# Mutational analysis of a minibinder against a cyanobacterial TPR protein

The target is a tetratricopeptide TPR_1 repeat-containing protein from Cyanophyceae.

Target sequence: MIWRHRLRRIPPDTFAFEVTAYDQALAIKPDKHEAWYNRGNALRNLGKYAEALTSYDQAIAIKPDKHEAWNNRGLALAYLKKYHDAIASYDQALLIQPQDNCAYYNKACCYGLLGDVDLAIENLRQVIKHNSEECREMLKTDSDFDGIRSDMRFHALIMGNS

Starting binder: MTEEERKTEERIADLYELAGLLMREAKKYKGLEEAKQAFIRRIESILKNAKNKKELARLLKEAAEEFKRLIAEQREREARAGIPPFDVQ

Predicted starting complex, target first:
Amino acid sequence: MIWRHRLRRIPPDTFAFEVTAYDQALAIKPDKHEAWYNRGNALRNLGKYAEALTSYDQAIAIKPDKHEAWNNRGLALAYLKKYHDAIASYDQALLIQPQDNCAYYNKACCYGLLGDVDLAIENLRQVIKHNSEECREMLKTDSDFDGIRSDMRFHALIMGNS
Amino acid sequence: MTEEERKTEERIADLYELAGLLMREAKKYKGLEEAKQAFIRRIESILKNAKNKKELARLLKEAAEEFKRLIAEQREREARAGIPPFDVQ
Repeated sequence: MIWRHRLRRIPPDTFAFEVTAYDQALAIKPDKHEAWYNRGNALRNLGKYAEALTSYDQAIAIKPDKHEAWNNRGLALAYLKKYHDAIASYDQALLIQPQDNCAYYNKACCYGLLGDVDLAIENLRQVIKHNSEECREMLKTDSDFDGIRSDMRFHALIMGNS
Repeated sequence: MTEEERKTEERIADLYELAGLLMREAKKYKGLEEAKQAFIRRIESILKNAKNKKELARLLKEAAEEFKRLIAEQREREARAGIPPFDVQ
């Protein structure tokens, strides 16, 4: 939307301000994994996905069991269209937190973009176990699944018959 | 470096991280767009201009308390909108 685009032009420096704040914290104490993680989040919002990856990797190097960092690393990789690398990162998040519905949904998005119906549905079933109504509503419009939307197994999942 | 000095440096690092987190939290709320931008620019100004650790902490606390009141009022009005779990980062 043109007016939404104009409003977003005003905020880009606010994510840069966040990065600056985290960099000041990291200059004093470079082993703050939360600051590295949040730096990555701000960089991803700026569209600087490669720099976001570097920040998430630093957070993970300090705290390898931070499943949020593994999940958001996967998001950055998915934006770079590195879907298999993203899935590997989500799998690390799930190894740490097996009930991370965000990681399951994000894996399913990657499989949807890859056209792998069976693996997309397998991961979506994990999400639907705990948040079925909300997940099904999202699936109706999420364009990541457009390439598999005509498959009967995907349609059954949306309709609640799977 | 004394134990007191080391603890003081750690508190300063925590304050810089807090400043970043306050800016992040402000951005996630819908509505209050002018107040959000003013708040974020206020935090940025505090980071550039605070002369010492006590002033940094005081100014960040004051800014956060004021904005928390605005957020609480907005959240009460928007509590029925729902926040999908899949939006969590």

All structures and binding effects described here are predicted by computation, and none is measured in the laboratory.

## 1. Tyr16→Leu/Glu17→Arg

On the binder's first helix, Tyr16 lies against target Gln24, Ala25 and Ile28. Glu17 forms a salt bridge with target Lys32 and a hydrogen bond to the Ala35 backbone, close to Glu34. The mutant shows a large predicted loss, with no reliable binding pose. Arginine may repel Lys32 and leucine may cover less surface, but their effects cannot be separated.

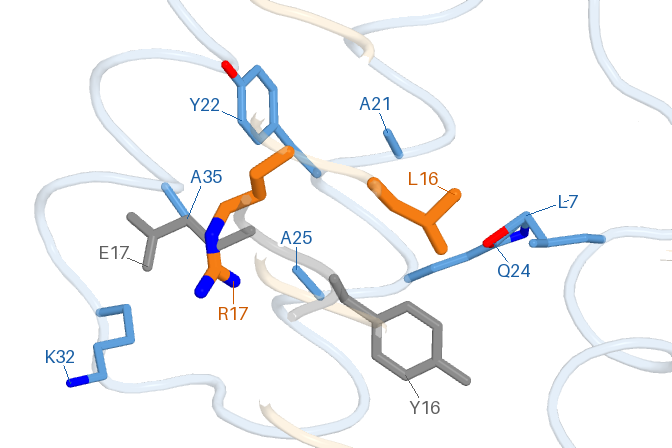
Tyr16→Leu/Glu17→Arg near target Gln24, Ala25, Lys32 and Ala35, with old side chains gray, new ones orange and target residues blue. The close-ups each come from a single predicted structure, whose polar contacts are dashed; only those that persist from model to model count as bonds in the text.

## 2. Ala13→Leu/Arg24→Tyr

Binder Ala13 touches target Ile28, while Arg24 rests on target Glu18 and hydrogen-bonds to Asn38. A large predicted loss follows, and the binder cannot be placed with confidence. Removing a positive charge beside Glu18 may contribute, although either mutation could be responsible.

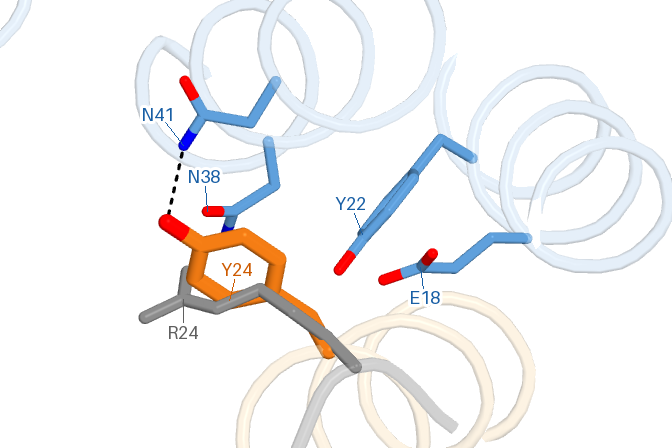
Arg24→Tyr beside target Glu18, Tyr22 and Asn38.

## 3. Met23→Gln

Binder Met23, also on the first helix, packs against target Phe17 and Glu18. Replacing it alone causes a large predicted loss and leaves no dependable pose. Glutamine is similar in length but polar, which suggests that the surface beside Phe17 needs a hydrophobic partner.

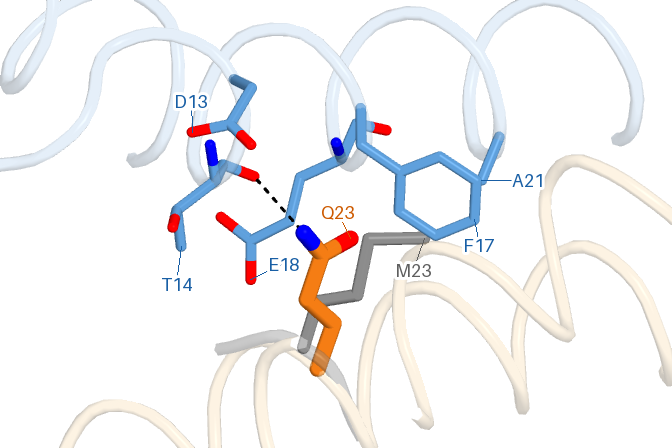
Met23→Gln beside target Thr14, Phe17 and Glu18.

## 4. Glu10→Asp/Lys27→His

Binder Glu10 only grazes target Lys29. Lys27 contacts target Thr14 and Phe15, hydrogen-bonds to the Thr14 backbone and pairs with Glu18. The result is a predicted gain, and this mutant becomes the parent sequence. Asp10 forms a salt bridge with Lys29, while His27 gives up the Glu18 bridge but retains the packing and a hydrogen bond to Thr14. Binder Glu17 also picks up target Tyr22 and Asn38. These additions may outweigh the lost bridge, though neither mutation can be credited alone.

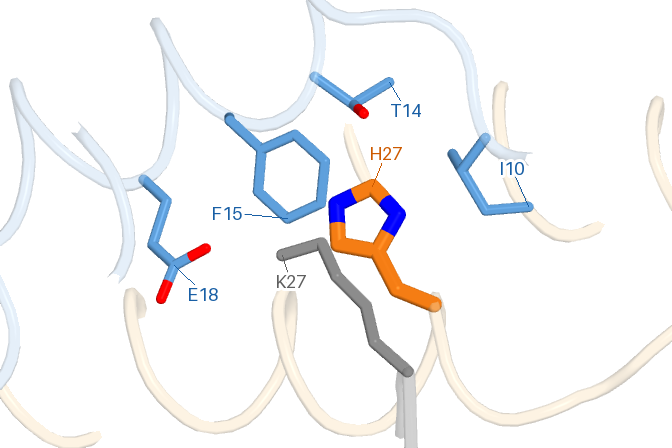
Lys27→His beside target Thr14, Phe15 and Glu18.

## 5. Ala13→Trp

In the parent sequence, binder Ala13 meets target Ala25 and Ile28. Predicted binding is essentially unchanged, so the mutation is not kept. Tryptophan extends to target Lys29 and Lys32 and hydrogen-bonds to the Ala25 backbone. However, the binder shifts and its Asp14 loses a salt bridge to Lys32, so gains and losses plausibly cancel.

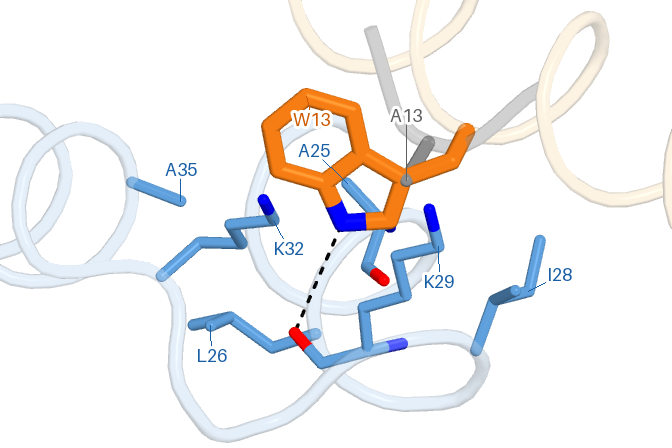
Ala13→Trp among target Ala25, Ile28, Lys29 and Lys32.

## 6. Asp10→Asn/Glu17→Lys

Binder Asp10 and Glu17 form salt bridges with target Lys29 and Lys32, respectively. Changing both brings a large predicted loss, with no trustworthy pose. Both bridges become impossible, and repulsion from Lys32 is a likely factor, since mutant 1 also places a positive charge at position 17.

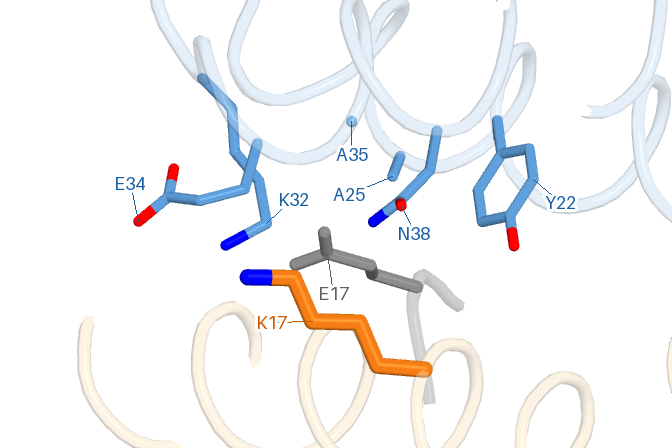
Glu17→Lys, laid onto the parent's pose, near target Lys32, Glu34 and Ala35.

## 7. His27→Lys/Val88→Glu

Binder His27 contacts target Thr14 and Phe15, whereas Val88, in the C-terminal loop, has no stable partner on the target. This pair yields a predicted gain and is carried forward. The restored lysine recovers its Glu18 salt bridge, and Glu88 makes no lasting contact. In a shifted pose, binder Ala19 and Phe39 reach target Phe17 and Met23 reaches Thr14, while Asp10 loses its bridge. The added packing may explain the gain, but neither mutation is tested alone.

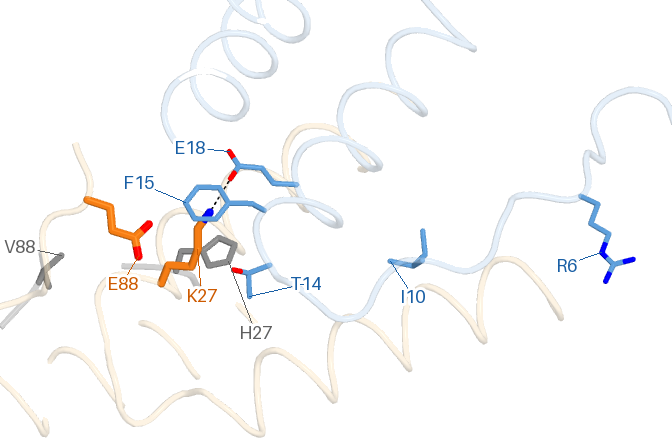
His27→Lys/Val88→Glu, with target Thr14, Phe15 and Glu18 drawn.

## 8. Phe86→Tyr

Binder Phe86 sits in the same loop, without steady target contact. Adding a hydroxyl group produces a large predicted loss. Tyr86 does not engage the target either, but the pose moves, undoing the contacts of binder Ala19 and Phe39 with target Phe17, and of Met23 with Thr14. The effect appears indirect, and local contacts do not explain it.

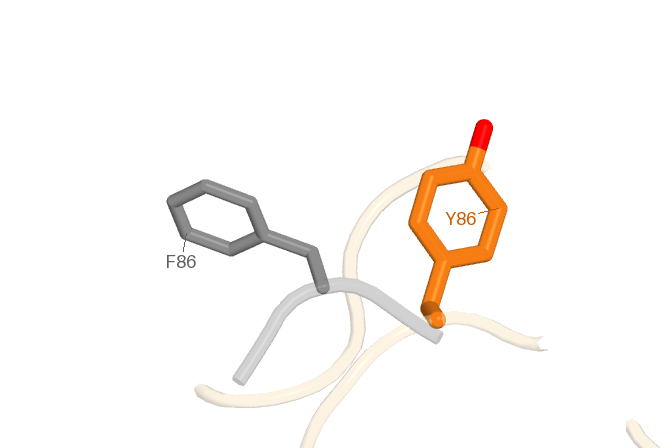
Phe86→Tyr, with the old binder laid onto the new pose and no target residue near enough to draw.

## 9. Phe39→His/Glu44→Gly

On the binder's second helix, Phe39 leans on target Phe17, and Glu44 brushes target Arg9 and Ile10. The predicted loss is large. His39 has no steady contact, Gly44 only skims Phe17, and binder Ala19 and Ile43 leave that ring as the pose shifts. Polar histidine may suit this hydrophobic cluster poorly, and glycine may loosen the helix.

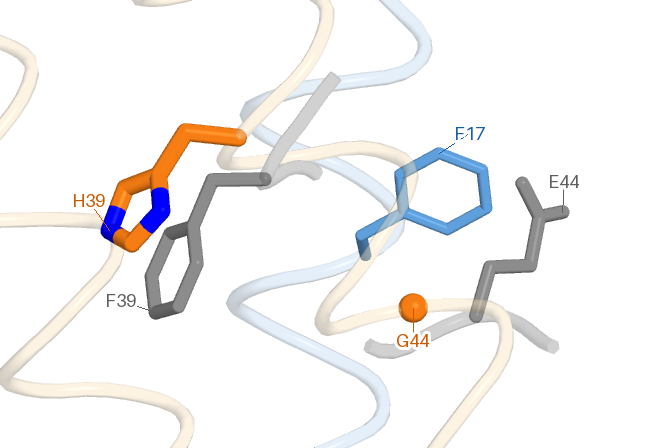
Phe39→His/Glu44→Gly near target Phe17, with the old binder laid onto the new pose.

## 10. Ala13→Leu

Binder Ala13 now touches target Ala25, Ile28 and Lys29. Leucine alone gives a large predicted loss and no credible pose, so it could also account for mutant 2. Size is an insufficient explanation, because tryptophan is tolerated in an earlier parent. Leucine's branched shape may fit poorly where a flat ring can be accommodated.

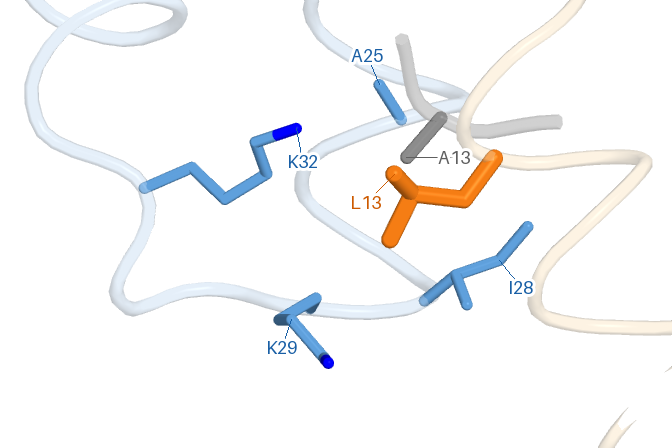
Ala13→Leu among target Ala25, Ile28, Lys29 and Lys32.

## 11. Arg24→Leu/Lys53→Ile

Binder Arg24 pairs with target Glu18 and hydrogen-bonds to the Asn38 backbone, while Lys53, on the third helix, contacts target Trp3. Together the mutations incur a large predicted loss. Leu24 makes only glancing contacts, Ile53 makes no steady ones, and binder Met23 and Lys27 stop packing against target Thr14. Leucine cannot reproduce arginine's polar bonds, a plausible cause that is not isolated here.

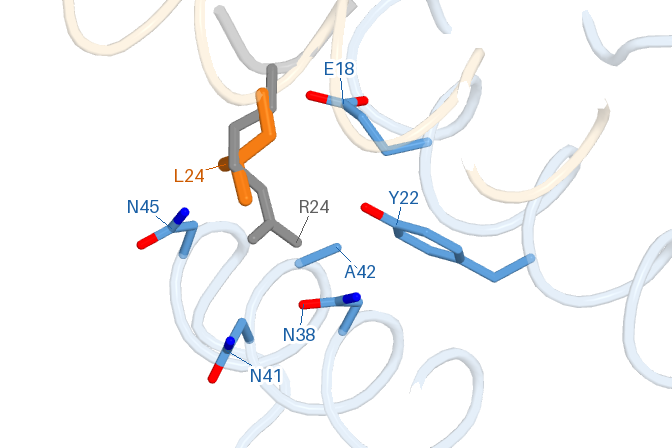
Arg24→Leu near target Glu18, Tyr22, Asn38 and Asn45.

## 12. Leu47→Lys

Binder Leu47, on the second helix, lightly touches target Leu7 and Ile10. Lysine delivers a predicted gain and enters the parent sequence. It merely grazes target Thr20 and Gln24, and binder Tyr16 loses contact with target Ile28, so the contacts offer no clear explanation. A charged side chain may simply suit this peripheral position better.

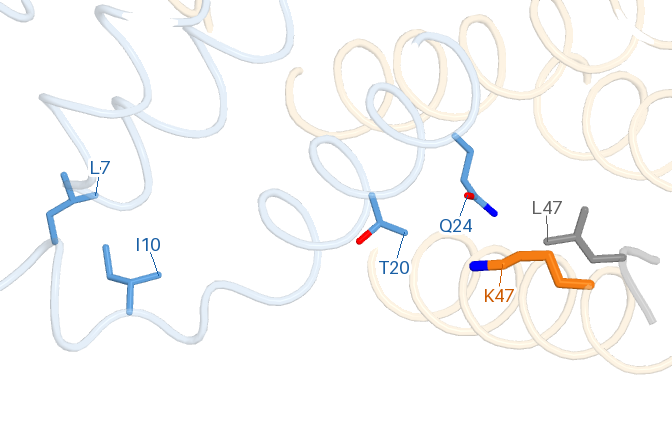
Leu47→Lys near target Leu7, Ile10, Thr20 and Gln24.

## 13. Asp10→Gly

Binder Asp10 rests against target Lys29, now without a salt bridge. Removing its side chain is predicted to be roughly neutral, and the parent sequence stands. Gly10 scarcely reaches Lys29, implying that this contact contributes little in the current pose.

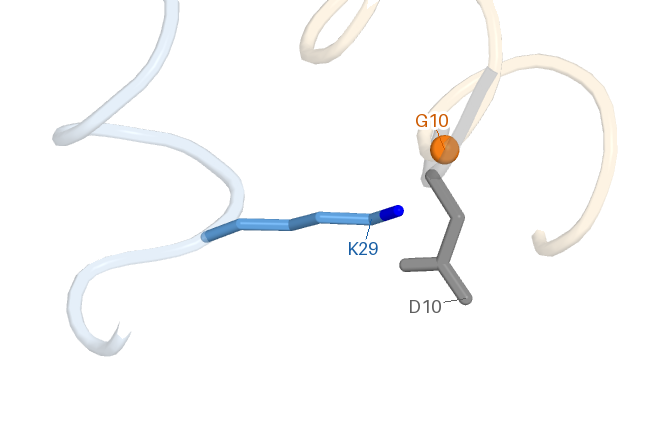
Asp10→Gly beside target Lys29.

## 14. Glu17→Gln/Leu21→Met

Binder Glu17 pairs with target Lys32 and touches Ala35, while Leu21 brushes target Tyr22 and Asn38. No appreciable change in binding is predicted, and neither mutation is retained. Gln17 hydrogen-bonds to Lys32 and keeps the Ala35 contact, and the Met21 backbone bonds to Tyr22. A neutral polar group thus seems adequate at position 17, unless methionine masks a cost.

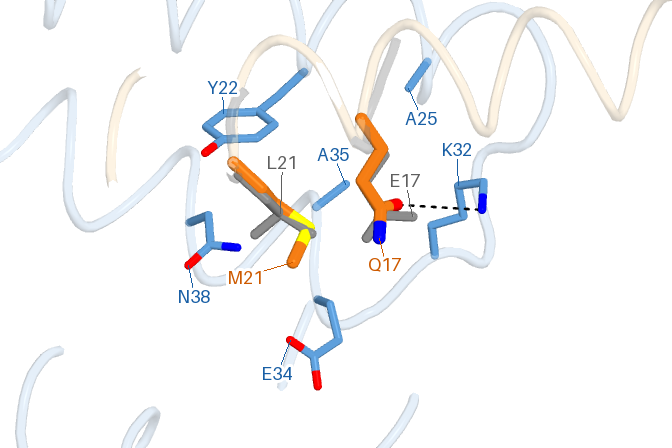
Glu17→Gln/Leu21→Met near target Tyr22, Lys32, Ala35 and Asn38.

## 15. Gly20→Phe/Ile40→Lys

The backbone of binder Gly20 hydrogen-bonds to target Tyr22, and Ile40 packs against target Asp13 and Phe17. The mutant suffers a large predicted loss, with no convincing pose. Phenylalanine probably crowds a site where the backbone approaches closely, while lysine brings charge to the Phe17 cluster; either could be the cause.

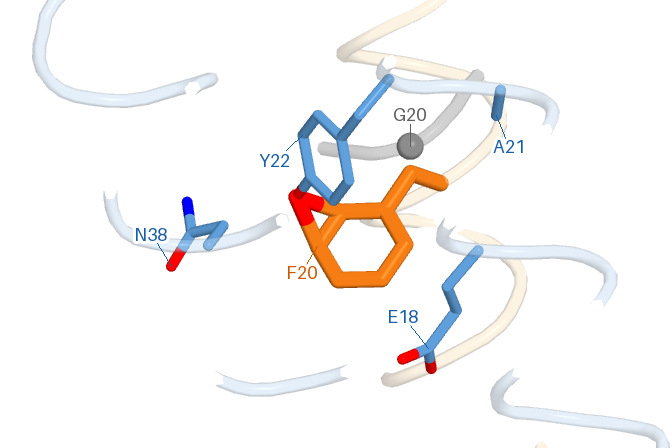
Gly20→Phe near target Glu18, Ala21, Tyr22 and Asn38.

## The final design and what the target favors

Mutant 12 is the best overall, with a confidently modelled interface and a large predicted gain over the starting binder. Its net mutations are Glu10→Asp/Leu47→Lys/Val88→Glu.

Final binder: MTEEERKTEDRIADLYELAGLLMREAKKYKGLEEAKQAFIRRIESIKKNAKNKKELARLLKEAAEEFKRLIAEQREREARAGIPPFDEQ

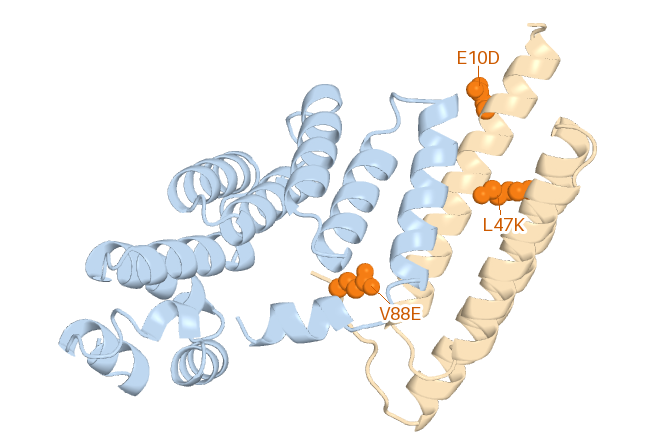
The final complex, with the target pale blue, the binder pale orange and side chains that differ from the start as orange spheres.

The predictions favor hydrophobic packing around target Phe17, supplied by binder Ala19, Met23, Phe39, Ile40 and Ile43, with the clearest evidence for Met23. Along the first helix, the favored design places Ile12, Ala13 and Tyr16 against the target surface spanning Gln24 to Lys29, and the tiny Gly20 against target Tyr22.

Complementary charges flank this packing: binder Asp14 and Glu17 face target Lys32, and Lys27 faces target Glu18. Glutamine appears acceptable at binder position 17, and position 10 tolerates glycine. The predictions also prefer lysine to leucine at binder position 47.

On the binder, they argue against glutamine at 23, leucine at 13 and tyrosine at 86. Paired mutations suggest, less firmly, avoiding positive charge at 17, bulk at 20, polar residues at 39 or 40, and the removal of Arg24.